Designing a minibinder for a DUF4373 domain-containing protein from Bacteroides fragilis

Target sequence: MAIPYGGINYFPVGVNFMEENAMEVIEAKYGIKSPAIVLKLLCKIYKEGYFIRWDEEQCLIFANKAGREVQAAEVQGIIEILFIKGILDRDSYLENGILTSANIQKVWVEATKRRKRAVGTPLPDGENGKGKQKTGQCIHTTGN

Starting binder sequence: QSEKERMAALLNPEEREDFLEIYEIIEEAEANGEEVSEEFLNQFEIFWRVTKARAEREEAKKNQ

Every structure and outcome here reflects how a predictive model sees the interface, and none comes from a laboratory measurement.

Round 1. What happens when the binder changes from Q to P at position 43, in helix 3? Prediction: The mutation is computed to be strongly unfavorable. Q43 packs against target Y50 and W108 and hydrogen bonds to target Q105, whereas P43 keeps only the W108 contact. The binder shifts, gaining contacts with target Y5 and T141 but losing those from its F40 to target T112 and its R57 to target D89. Proline cannot replace the side-chain hydrogen bond and probably strains the helix too.

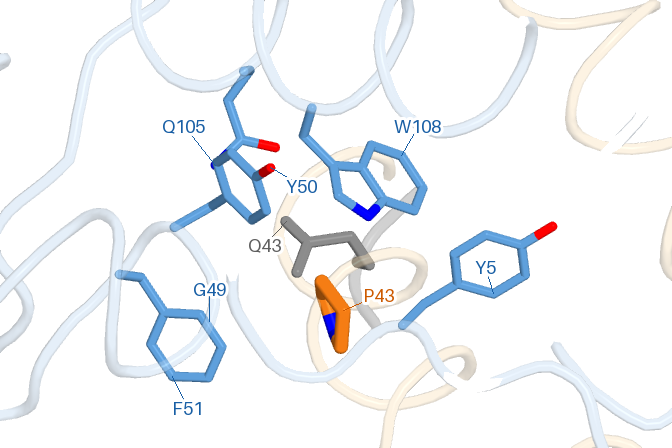
Q to P at position 43 near target Y50, Q105 and W108, with the old side chain gray, the new one orange and target residues blue. Here and below, any dashes link polar atoms that lie close in one sampled model; some don't hold up in repeat predictions, and the text doesn't count them.

Round 2. How does the binder fare with E to V at position 28 and Q to E at position 43? Prediction: The pair is computed to be highly unfavorable. Binder E28 only grazes target K116, while Q43 bonds to target Q105, and the variant cannot be placed reliably. Glutamate may suit position 43 poorly because it brings charge beside aromatic rings and cannot donate a hydrogen bond, but either mutation could be responsible.

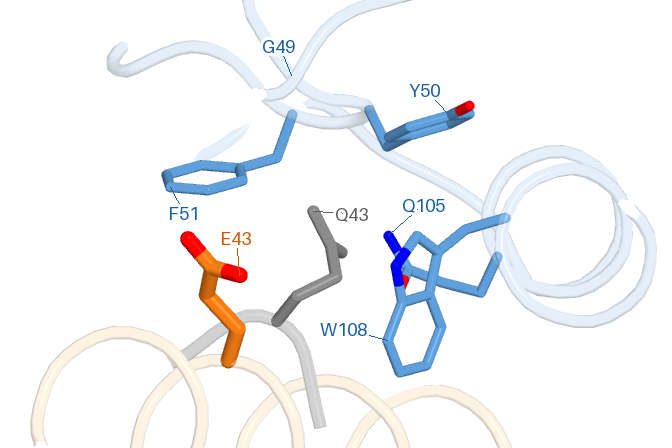
Q to E at position 43, overlaid on the earlier pose, with target Y50, Q105 and W108.

Round 3. What follows from E to Q at position 21 together with E to Y at position 39? Prediction: This combination is computed to be very unfavorable, and its binding position is uncertain. Binder E21, in helix 2, forms a salt bridge with target K113 that neutral glutamine cannot make. Binder E39 just brushes target Y5 and G6, where a ring might crowd the interface. The two effects cannot be separated.

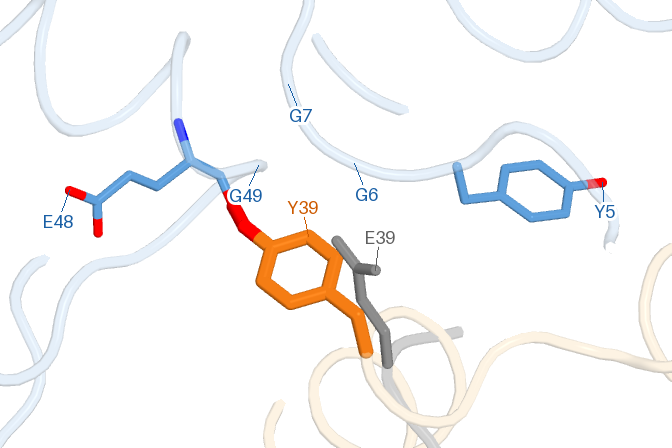
E to Y at position 39, beside target Y5 and G6.

Round 4. What is the effect of Q to S at position 43? Prediction: Serine is computed to be unfavorable. It still touches target W108 but loses target Y50 and the hydrogen bond to Q105, probably because it is too short. The binder moves so that its A29, V36 and F40 meet target I3, which evidently does not compensate.

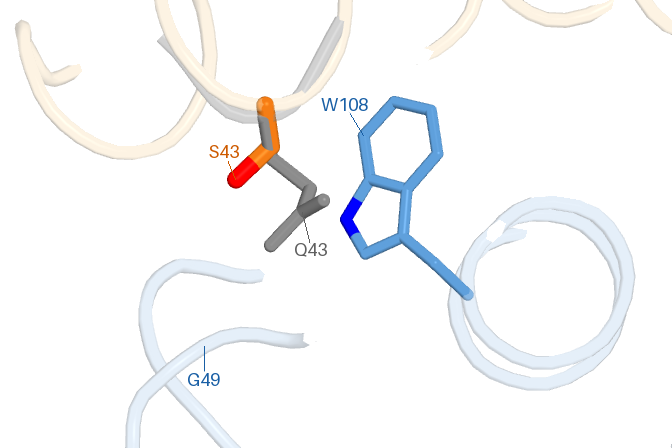
Q to S at position 43, with the old binder overlaid on the new pose, near target G49 and W108.

Round 5. How does I to M at position 22, in helix 2, turn out? Prediction: It is computed to be markedly unfavorable. Binder I22 rests on target W108, V109 and T112, and with methionine no dependable arrangement emerges. Both side chains are hydrophobic, so this patch may need the compact, branched shape of isoleucine.

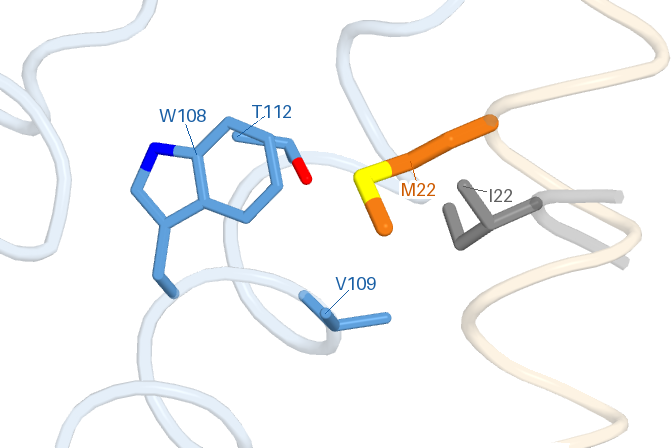
I to M at position 22, facing target W108, V109 and T112.

Round 6. What comes of E to K at position 28 with V to L at position 36? Prediction: Together they are computed to be neutral, and the current lead stays. Binder K28 gives up a faint contact with target K116, and neither residue at loop position 36 touches the target consistently. Both sites seem peripheral here, although the binder shifts and its F40 leaves target T112.

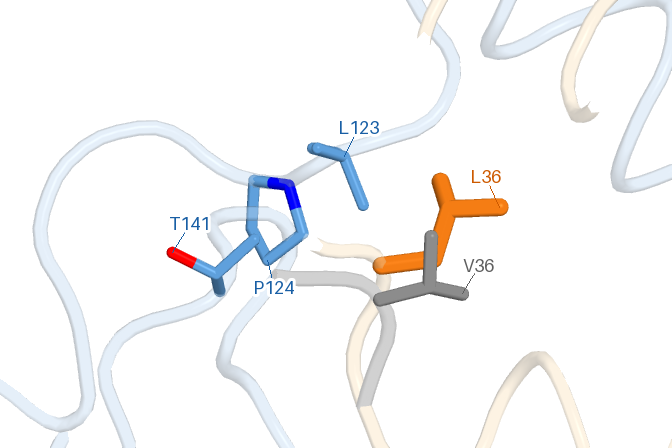
V to L at position 36, with target L123, P124 and T141.

Round 7. What does N to T at position 42, in helix 3, do? Prediction: The mutation is computed to make little difference and is not kept. Binder N42 hardly reaches target F51, while T42 packs against it, plausibly through its methyl group. An added contact need not improve a design.

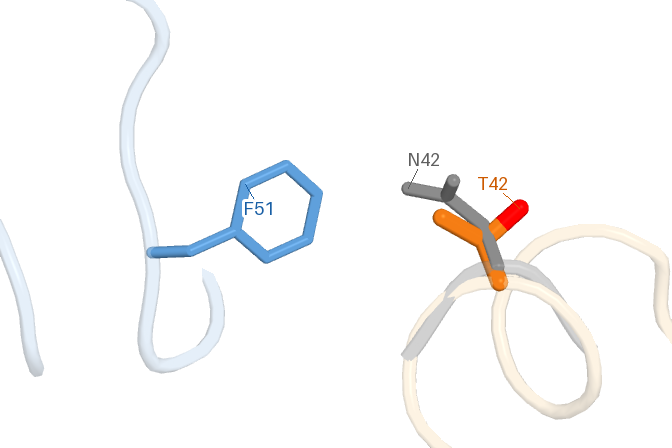
N to T at position 42, next to target F51.

Round 8. What is the result of E to Q at position 21 plus F to Y at position 40? Prediction: The result is computed to be strongly unfavorable, with no trustworthy placement. The charge that pairs with target K113 is again removed. Binder F40 lies against target W108, T112 and P124, where an added hydroxyl might be hard to bury. Q21 is common to this round and round 3, which casts suspicion on it without isolating it.

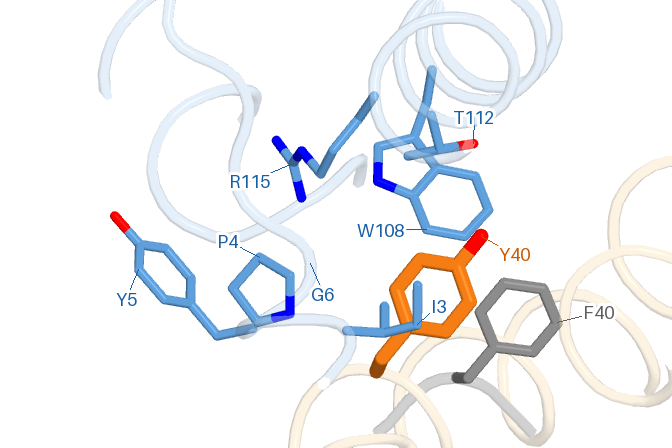
F to Y at position 40, among target I3, Y5, W108 and T112.

Round 9. How does the binder respond to D to E at position 18, in helix 2? Prediction: Glutamate is computed to be highly unfavorable, leaving the complex poorly defined. Binder D18 forms salt bridges with target K106 and K113, packs against V109 and sits near the like-charged E110. Charge is conserved, so length is the likely problem: an extra methylene could misalign both bridges or bring the acid nearer to target E110.

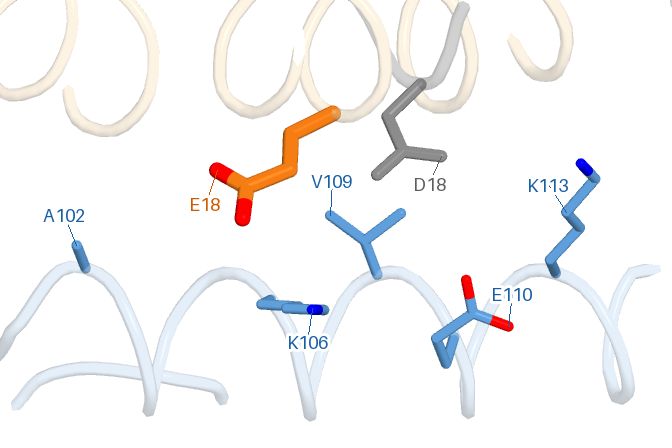
D to E at position 18, with target K106, V109, E110 and K113.

Round 10. What happens with F to Y at position 44 and V to F at position 50? Prediction: These helix 3 mutations are computed to be very unfavorable, and the model finds no convincing fit. Binder F44 contacts target W108, and V50 nestles against target A102 and Q105. Added polarity at the first site or added bulk at the second could explain the loss.

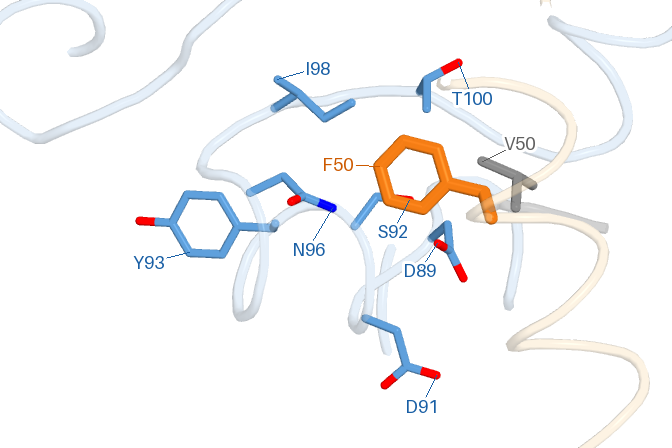
V to F at position 50, overlaid on the earlier pose, with target S92, N96, I98 and T100.

Round 11. Where does I to T at position 22 leave the design? Prediction: Threonine is computed to be strongly unfavorable. The variant has no reliable placement to preserve the packing on target W108, V109 and T112. Threonine is branched like isoleucine but smaller and polar. Taken with methionine, this suggests that the site needs both shape and hydrophobicity.

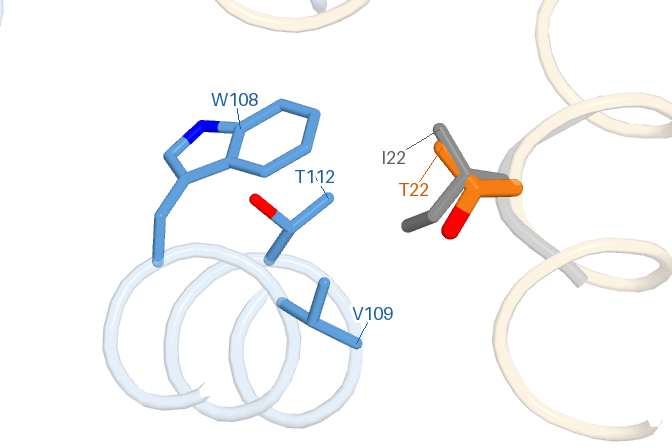
I to T at position 22, overlaid on the earlier pose, with target W108, V109 and T112.

Round 12. What about E to K at position 28 combined with I to F at position 46? Prediction: The variant is computed to be markedly unfavorable, and its docking is uncertain. Binder I46 fits against target F51 and I98, where a rigid ring may be too large. K28 was tolerated in round 6, making F46 the likelier cause, though it is never tested alone.

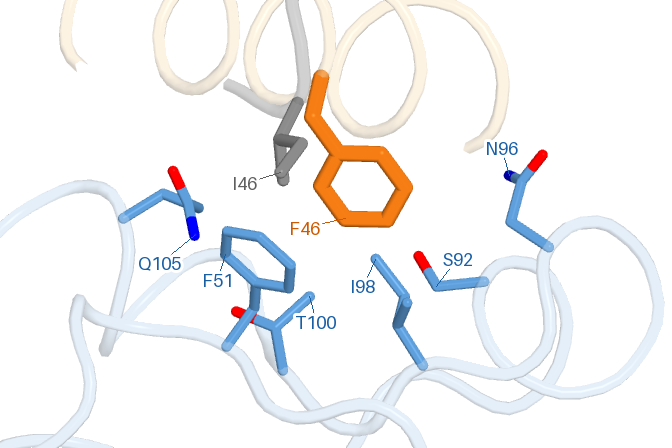
I to F at position 46, overlaid on the earlier pose, near target F51 and I98.

Round 13. What follows from E to R at position 14, in helix 2? Prediction: The charge reversal is computed to be roughly neutral, so the current lead is unchanged. Binder E14 has no lasting target contact. R14 comes near the positively charged target K106 as the binder shifts, but a flexible arginine at the rim may feel little repulsion.

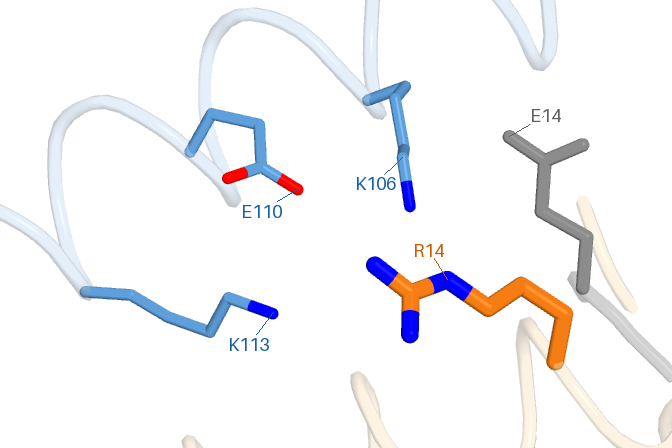
E to R at position 14, with target K106, E110 and K113.

Round 14. How do F to D at position 40 and Q to P at position 43 fare together? Prediction: They are computed to be highly unfavorable, with no credible arrangement of the complex. Aspartate replaces the ring lying on target W108, T112 and P124 with a small charged group, and proline removes the amide that bonds to target Q105. P43 was damaging alone, so the share due to D40 is unknown.

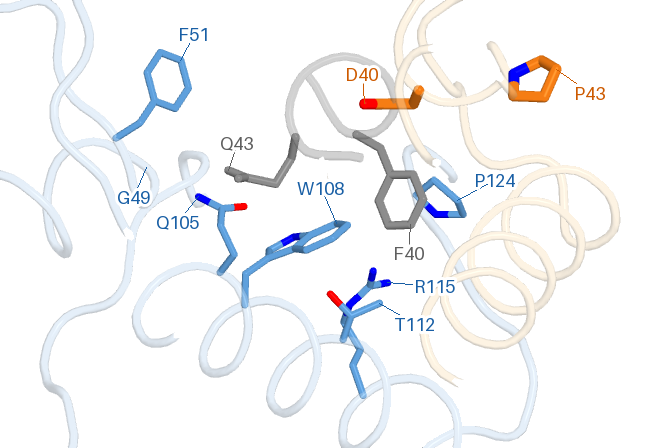
Q to P at position 43 and F to D at position 40, overlaid on the earlier pose, with target Q105, W108 and T112.

Round 15. What is the effect of E to D at position 15, in helix 2? Prediction: Aspartate is computed to be favorable, and this variant becomes the current lead. Neither residue contacts the target consistently. The binder shifts, and its I22 loses touch with target W108. The contacts do not explain the gain.

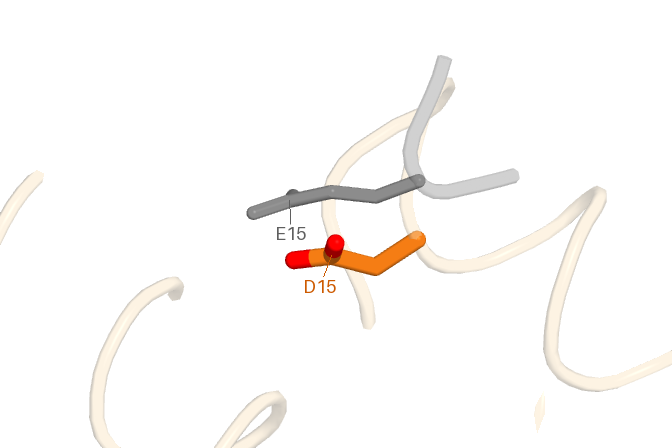
E to D at position 15, with no target residue close enough to be drawn.

Round 16. What comes of I to L at position 26 with Q to Y at position 43? Prediction: Against the current lead, which carries D15, the pair is computed to be very unfavorable and cannot be positioned with confidence. Binder I26, in helix 2, has no stable target contact. Tyrosine may be too bulky for the space where Q43 meets target Y50, Q105 and W108, though L26 could also disturb the binder's fold.

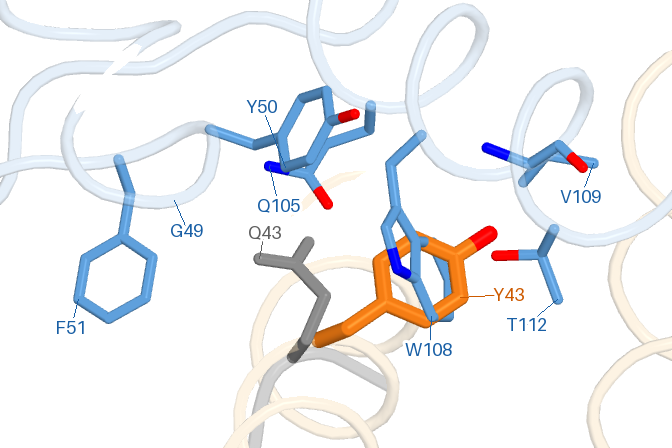
Q to Y at position 43, overlaid on the earlier pose, with target Y50, Q105 and W108.

Round 17. What happens with T to N at position 51 and R to K at position 54, both in helix 3? Prediction: The pair is computed to be favorable and joins D15 in the current lead. Binder T51 has no regular target contact and R54 packs against target A102, whereas N51 and K54 each just skim A102. The binder shifts, and its I22 regains target W108. That reseating may account for the gain, but neither mutation can be credited alone.

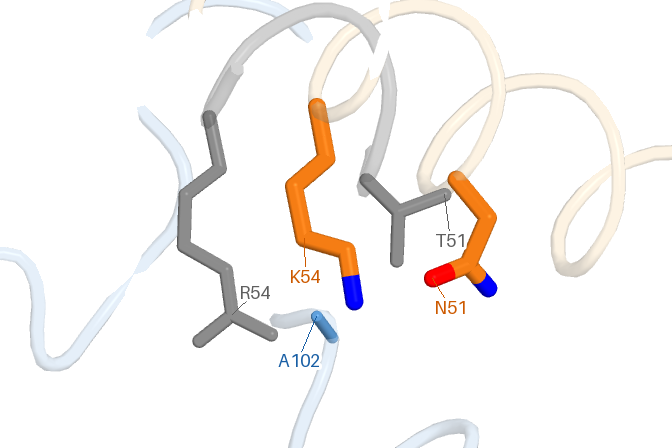
R to K at position 54 and T to N at position 51, near target A102.

Round 18. How does S to P at position 37 with Q to L at position 43 turn out? Prediction: This variant is computed to be strongly unfavorable, with no well-defined complex. In the current lead, loop residue S37 touches target M1, while Q43 packs against target Y5 and W108 and bonds to Q105. Leucine cannot make that hydrogen bond, and proline may restrict the loop, so either could contribute.

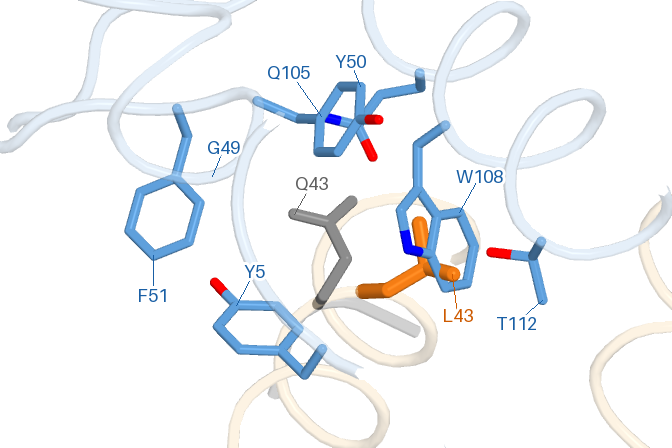
Q to L at position 43, overlaid on the earlier pose, with target Y5, Q105 and W108.

The best design carries E to D at position 15, T to N at position 51 and R to K at position 54. It is computed to be far more favorable than the start, and its interface is predicted with confidence.

Final binder sequence: QSEKERMAALLNPEDREDFLEIYEIIEEAEANGEEVSEEFLNQFEIFWRVNKAKAEREEAKKNQ

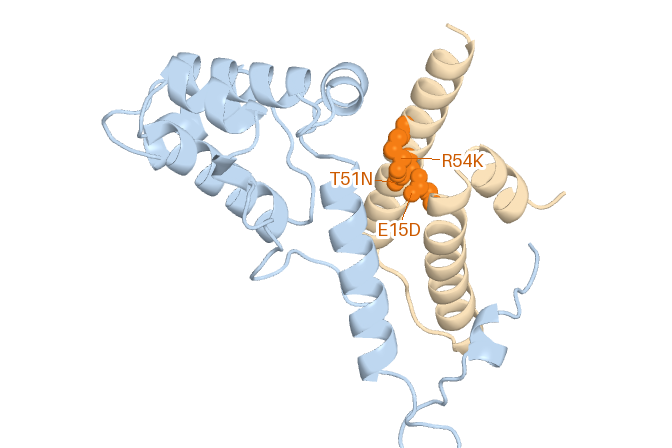
The final complex, with the target pale blue, the binder pale orange and side chains that differ from the start as orange spheres.

The predictions favor a binder that covers the target helix bearing W108, V109 and T112 with closely fitting hydrophobic side chains: isoleucine at binder position 22 and phenylalanines at 40, 44 and 47. Binder I46 meets target F51 and I98, V50 meets target A102 and Q105, and I25, A29, V36 and F40 gather around target I3.

Around this core, the modelled interface needs polar groups of the right reach. Binder Q43 hydrogen bonds to target Q105, and the short D18 bridges target K106 and K113. Binder E21 and E28 pair with target K113 and K116, R49 bonds to target N96, and R57 pairs with target D89 and D91.

The predictions most clearly discourage lengthening D18 or replacing I22 or Q43. Paired mutations also argue, less firmly, against neutralizing E21, adding polarity at 40 or 44, and placing rings at 46 or 50. The computed gains come from modest changes at the margins, with D15, N51 and K54 leaving the core side chains intact.